# Mutating a minibinder against a universal stress protein

The binder covers a patch of a universal stress protein where the target's last beta strand runs between helices. The strand offers backbone hydrogen bonds and hydrophobic side chains, while the helices add a mix of charged and nonpolar groups.

Target sequence: MFKKILIPIDLTEVAISKPALDASMELALQSKGVLRLVTVETLLPASFMEYVPPEFDKSQEERASQALEQISAGLALPKDNISHAVRFGGIYVEILAEADEWGADLIVIGSHRPSMATYLIGSNAKTIVRHAKCSVLVIRA

Starting binder, 63 residues: MYIELKRKGNKFVGSVFKDEDVDPDDPDAERYIYKEEIFTKDPDKQWKSFLKSFSKFIKKLLA

Predicted complex (target, then binder):
């Protein structure tokens, strides 16, 4: 059974992540496992880094971490069974890296589902499914 | 392992695939270990109940 479940969260579209969050929470409850929320933030272009105070990236990380903490507070899992991470870089690369580094045995991916159209899995989800060393659950809701 | 859960209109679909069958856009019957379709009158209200049932099945499958 899955014991270490990683769920990527798009902080710009948290409501769309709800079905995937429900699935991750239910699996963790059934296994008495742990859940980790991860978000991947975009890096600033290198040309801008000379003019940006060093604290800018730290503030961005802190805001993302607080958002993940708020989402975690709404979950029915014990707090000791929930953790989070903020990563910077390419979305699928950083999700796969977090899974490897944390030792995830499952990645749960939410996918946008148009109400009136045929839906195809997003390019990041396909890349994760193809390259993950652990199991992958895709939620198309 | 690759697992797909879909909410399609008034239907829930759960599929379990071998890792070597990793085309999520082509759920070919020849490539999956298990597939289940369940009709629901209220998908938003019944989603968590479905997840509980499916999670217990996955636990048994992996046991």
């Amino acid at each position: 059974m899955f014991k270490k479940i990683l769920i990527p969260i798009d902080l710009t579209e948290v409501a769309i992540s709800k079905p995937a969050l429900d699935a991750s929470m239910e699996l963790a409850l059934q296994s008495k496992g742990v859940l980790r929320l991860v978000t991947v933030e975009t890096l600033l272009p290198a040309s801008f880094m000379e003019y940006v105070p060093p604290e800018f990236d730290k503030s961005q990380e802190e805001r993302a971490s607080q958002a993940l903490e708020q989402i975690s507070a709404g979950l029915a899992l014990p707090k000791d069974n929930i953790s989070h991470a903020v990563r910077f870089g390419g979305i699928y690369v950083e999700i796969l890296a977090e899974a490897d580094e944390w030792g995830a045995d499952l990645i749960v991916i939410g996918s946008h589902r148009p109400s009136m159209a045929t839906y195809l899995i997003g390019s990041n989800a396909k890349t994760i499914v193809r390259h993950a060393k652990c199991s992958v659950l895709v939620i198309r809701a | 392992m690759y697992i797909e859960l879909k909410r399609k209109g008034n239907k829930f679909v759960g599929s379990v695939f071998k890792d070597e069958d990793v085309d999520p856009d082509d759920p070919d019957a020849e490539r999956y270990i298990y597939k289940e379709e369940i009709f629901t009158k209220d998908p938003d209200k019944q989603w968590k109940s479905f997840l509980k049932s499916f999670s217990k099945f996955i636990k048994k499958l992996l046991a």

The binder's first strand pairs with target residues V136 to R140, and its second helix lies along target P19 to Q30. All structures and outcomes here are computed predictions, not measurements. Each trial makes one mutation in the best design so far and is compared with it.

1. How does binding shift, if at all, with P to E at position 24? This binder loop proline rests against target K126. Prediction: It doesn't shift appreciably. The glutamate forms a salt bridge with target R140 instead, apparently an even trade, and P24 stays.

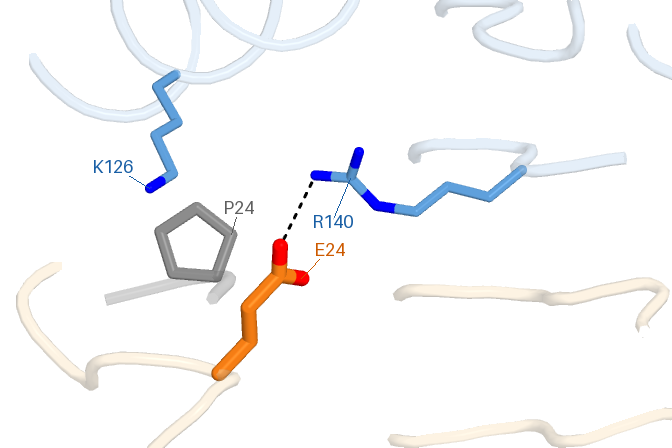
P to E at position 24, with the old binder laid onto the new pose, the old side chain gray, the new one orange, and target K126 and R140 blue. Each close-up shows one of several predicted models, with close polar atoms joined by dashes; some don't hold up in repeat predictions, and the text doesn't count them.

2. Is the binder improved by Q to A at position 46? Binder Q46 sits in a loop and has no steady contact with the target. Prediction: It appears not; binding worsens sharply. The variant has no reliable modelled pose. Target contacts don't explain this, though the glutamine may support the binder's own fold.

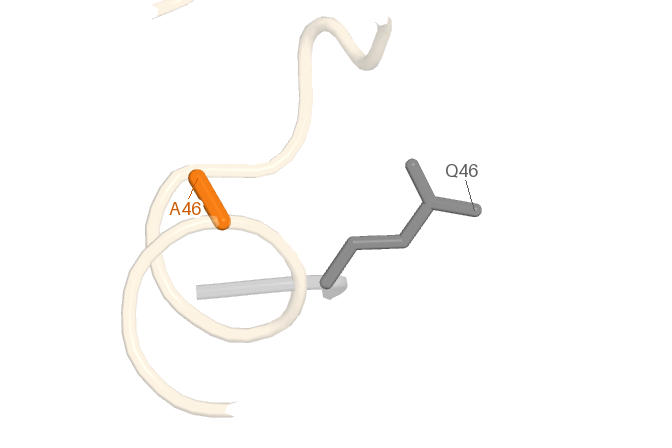
Q to A at position 46, laid onto the earlier design's pose, with no target residue close enough to draw.

3. True or false: I to R at position 3 would outperform the best design so far? Binder I3, in the first strand, touches target F2 and L137 and pairs its backbone with target V136 and V138. Prediction: False, it would underperform badly. No convincing bound arrangement emerges, probably because a long, charged side chain fits poorly in this hydrophobic spot.

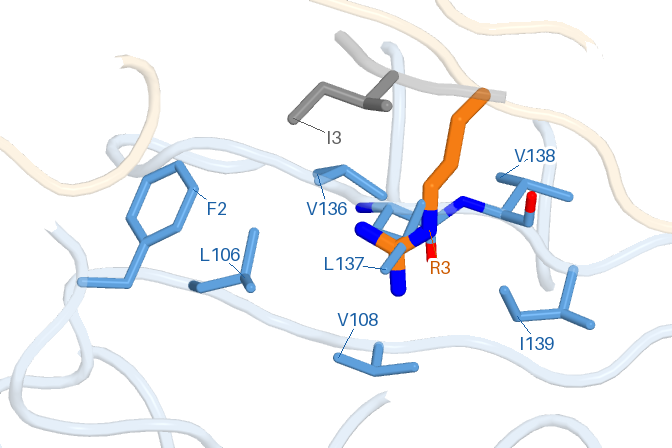
I to R at position 3, laid onto the earlier design's pose, among target residues including F2, V136, L137 and V138.

4. Does K to R at position 52 leave binding about equal? Binder K52, in the second helix, leans on target E26. Prediction: Yes, about equal. The arginine makes a salt bridge with target E26, but the lysine already supplied a positive charge, so there may be little to gain. K52 stays.

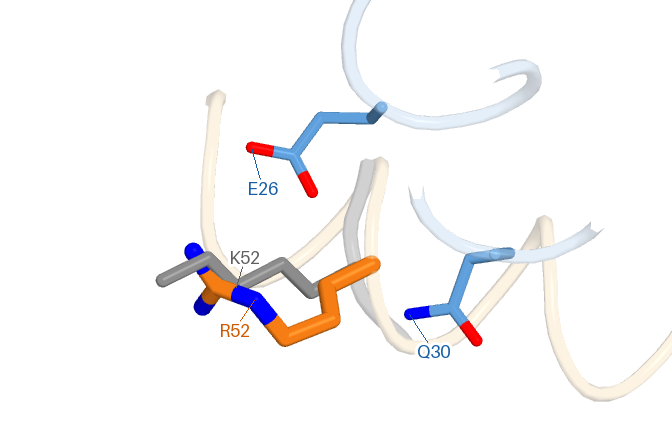
K to R at position 52, with target E26 and Q30.

5. Does M to S at position 1 help or harm binding? Binder M1, just ahead of the first strand, hydrogen bonds through its backbone to target S135 and V136. Prediction: It harms. The variant cannot be placed on the target with confidence. Serine could make the same backbone bonds, so those contacts don't account for the loss.

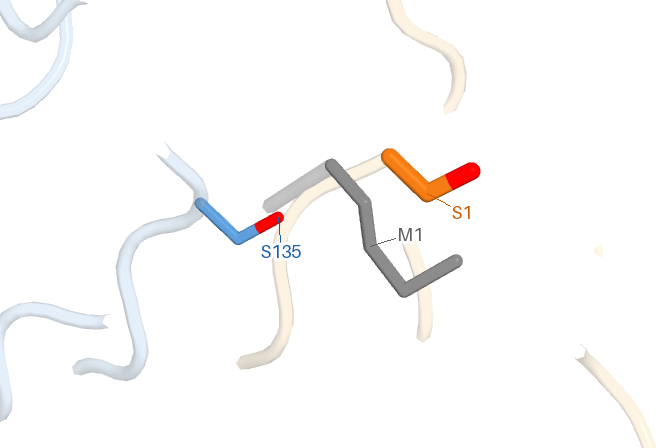
M to S at position 1, laid onto the earlier design's pose, beside target S135.

6. How does binding shift, if at all, with D to Q at position 25? This binder loop aspartate forms salt bridges with target K126 and R140. Prediction: It stays about level. The glutamine gives up the bridges and simply touches target K126, suggesting that these charge pairs add little, perhaps because water competes for them. D25 stays.

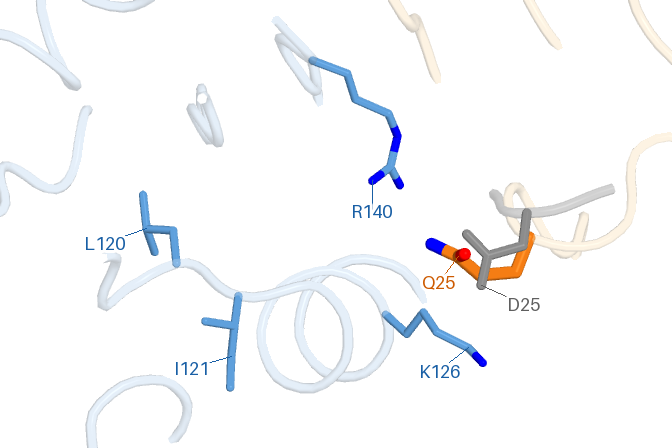
D to Q at position 25, with target L120, I121, K126 and R140.

7. Is the binder improved by F to Y at position 12? Binder F12, in the second strand, makes no consistent target contact. Prediction: It appears so, by a wide margin. The tyrosine makes none either. Binder W47 now reaches target A141, while binder R7 loses that contact and its backbone bond to target R140. These shifts don't explain the gain, though the added hydroxyl may influence how the binder settles. Y12 is carried forward.

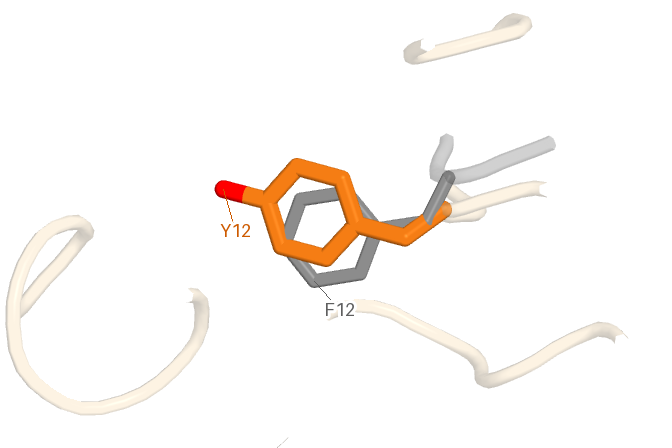
F to Y at position 12, with no target residue near enough to draw.

8. True or false: L to M at position 51 would outperform the best design so far? Binder L51, in the second helix, nestles against target D22, A23 and E26. Prediction: False, it would fall far short. The pose becomes uncertain. Both side chains are hydrophobic, so the fit between the helices probably depends on leucine's branched shape, which the flexible methionine lacks.

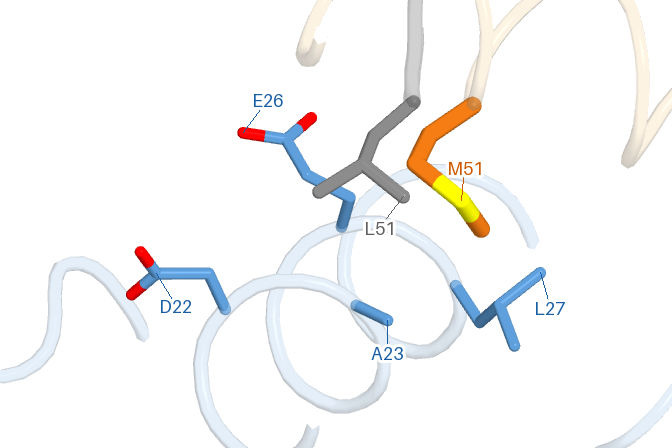
L to M at position 51, with target D22, A23, E26 and L27.

9. Does M to H at position 1 leave binding about equal? Binder M1 makes backbone hydrogen bonds to target S135 and V136. Prediction: No, the variant binds worse. Histidine keeps those bonds and binder P24 gains contact with target V129, but binder W47 leaves target A141. Since serine also fell short, methionine may contribute something that these more polar residues do not.

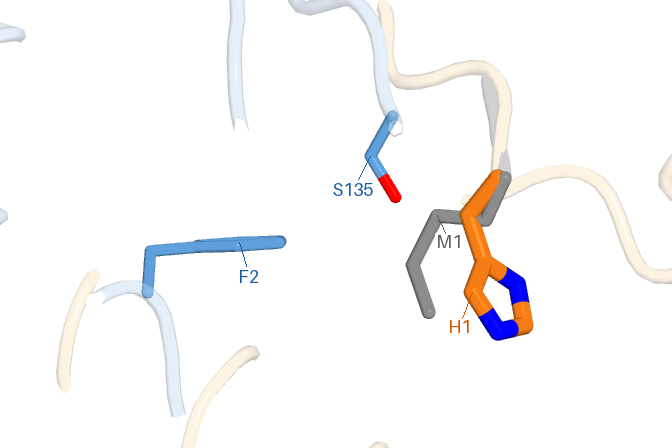
M to H at position 1, with target F2 and S135.

10. Does K to W at position 59 help or harm binding? Binder K59, in the second helix, only grazes target M1 and Q30. Prediction: It harms, severely. The tryptophan lies against target M1, but binder W47 loses its hydrogen bond to the backbone of target P19. The bulky ring may nudge the whole helix out of place.

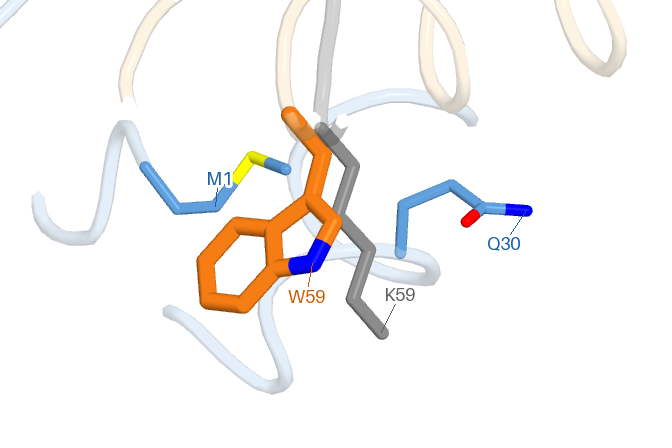
K to W at position 59, with target M1 and Q30.

11. How does binding shift, if at all, with K to Y at position 6? Binder K6, in the first strand, lies alongside target R140. Prediction: It shifts downward. The tyrosine keeps that contact, but binder W47 loses its hydrogen bond to target P19 and its contact with target A141, and binder I58 parts from target M1. The cost may come from a less well seated helix.

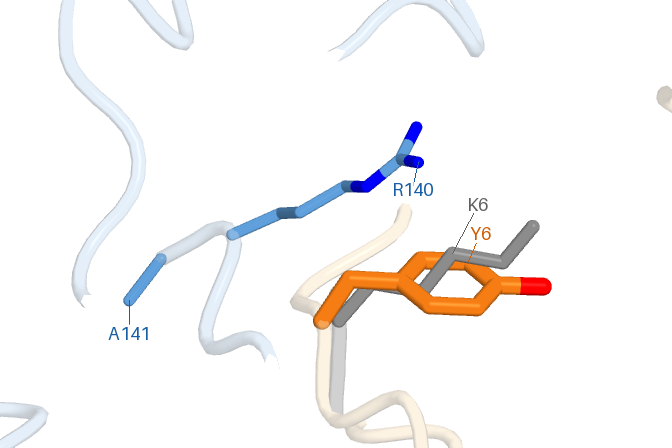
K to Y at position 6, with target R140 and A141.

12. Is the binder improved by K to T at position 59? Binder K59 is in light contact with target M1 and Q30. Prediction: It appears not; binding worsens. The threonine brushes the same residues, and binder D25 gains a salt bridge to target R140, so the contacts offer no clear cause. Lysine favors helices more than either threonine or tryptophan, which could contribute to both losses.

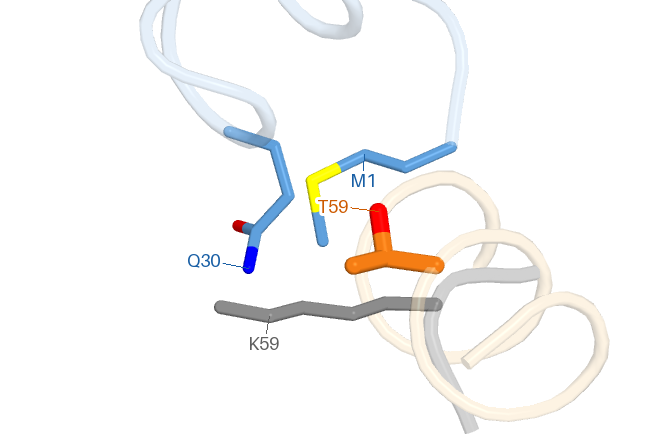
K to T at position 59, with target M1 and Q30.

13. True or false: D to W at position 44 would outperform the best design so far? This binder loop aspartate forms a salt bridge with target K18 but sits near the like charge of target D22. Prediction: False, it would underperform greatly. No dependable pose is found. Any relief from repulsion is probably outweighed by the lost bridge, the added bulk or a disturbed loop.

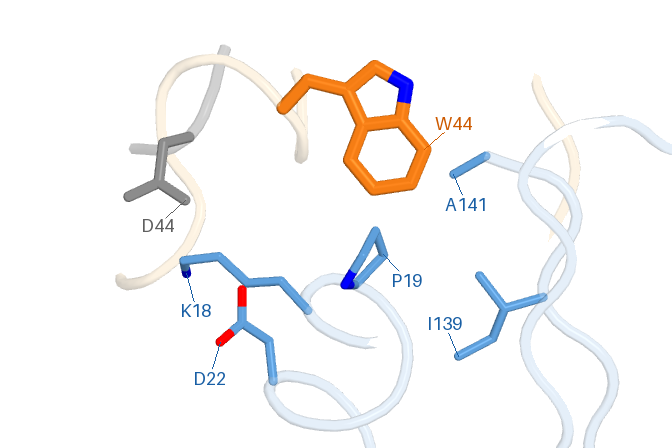
D to W at position 44, laid onto the earlier design's pose, near target residues including K18, P19 and D22.

14. Does I to V at position 3 leave binding about equal? Binder I3 fits against target F2 and L137 while its backbone bonds to target V136 and V138. Prediction: No, the variant binds worse. Valine keeps all of these except target F2. Elsewhere the binder's first strand gains contacts through Y2 and R7, and its helix loses some through K52 and I58. Together with the arginine result, this suggests a need for a hydrophobic side chain with isoleucine's reach.

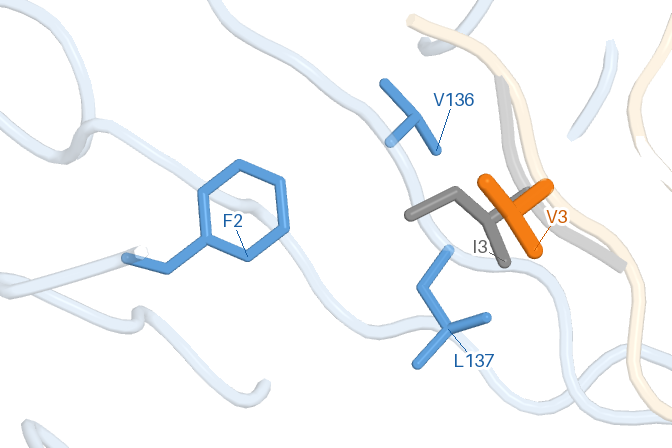
I to V at position 3, with target F2, V136 and L137.

15. Does E to Y at position 4 help or harm binding? Binder E4, in the first strand, lies against target R140 and forms a salt bridge with it. Prediction: It helps, greatly. The tyrosine touches and hydrogen bonds to target R140 and also covers target V138. Binder R7 regains its contacts with target R140 and A141. In exchange, binder K6 nears the like charge of target R140, binder M1 loses its bond to target S135, and binder W47 loses its bond to target P19 and its contact with target I139. The ring likely pays off by burying nonpolar surface while keeping a polar partner for the arginine. Y4 is carried forward.

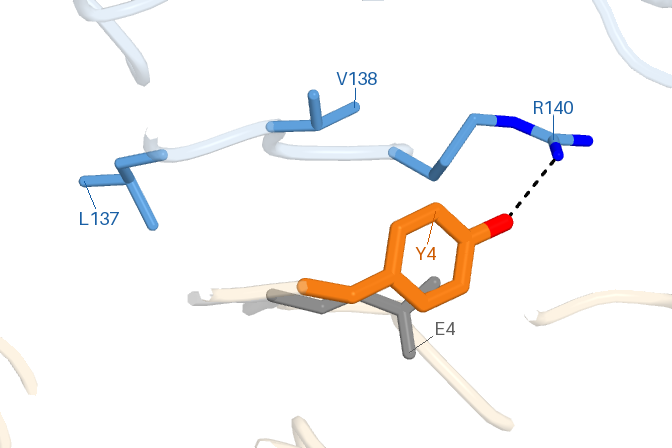
E to Y at position 4, with target L137, V138 and R140.

16. How does binding shift, if at all, with E to N at position 20? This binder loop glutamate touches target V129. Prediction: It shifts upward. The asparagine keeps that contact and adds a hydrogen bond to the same residue's backbone. Its amide can donate a hydrogen bond where a charged glutamate cannot, which plausibly explains the gain. N20 is carried forward.

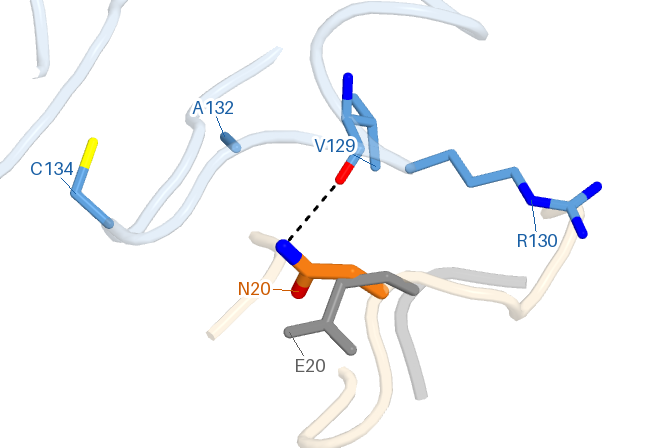
E to N at position 20, with target V129, R130, A132 and C134.

The best design overall combines E to Y at position 4, F to Y at position 12 and E to N at position 20. It is predicted to bind far better than the start, with a confidently modelled interface in which binder Y12 touches target I139.

Final sequence: MYIYLKRKGNKYVGSVFKDNDVDPDDPDAERYIYKEEIFTKDPDKQWKSFLKSFSKFIKKLLA

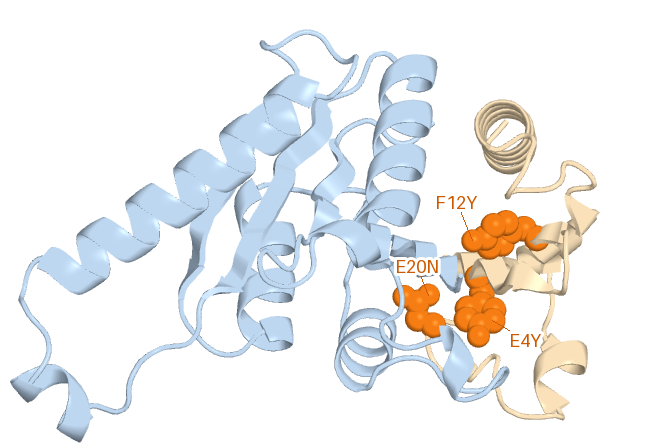
The whole final complex, with the target pale blue, the binder pale orange and the side chains that differ from the start as orange spheres.

Against this target, the predictions favor a binder whose first strand pairs with target V136 to R140. Along that strand they prefer isoleucine at position 3 to reach target F2, and tyrosine at position 4 to span target V138 and R140, while binder L5 covers target L137 and I139. They also prefer methionine at position 1, tyrosine at position 12, and asparagine at position 20 to bond with the backbone of target V129.

The binder's second helix carries the other side of the interface, largely through hydrophobic W47, L51, F54, I58 and L62. Of these only L51 was varied, and leucine is strongly favored over methionine. The predictions also favor keeping binder K6, D44, Q46 and K59, and avoiding a charged or shorter residue at position 3 or tryptophan at positions 44 and 59. Adding or removing salt bridges at binder positions 24, 25 and 52 makes little predicted difference, so close fit and well-placed hydrogen bonds look like the better things to pursue.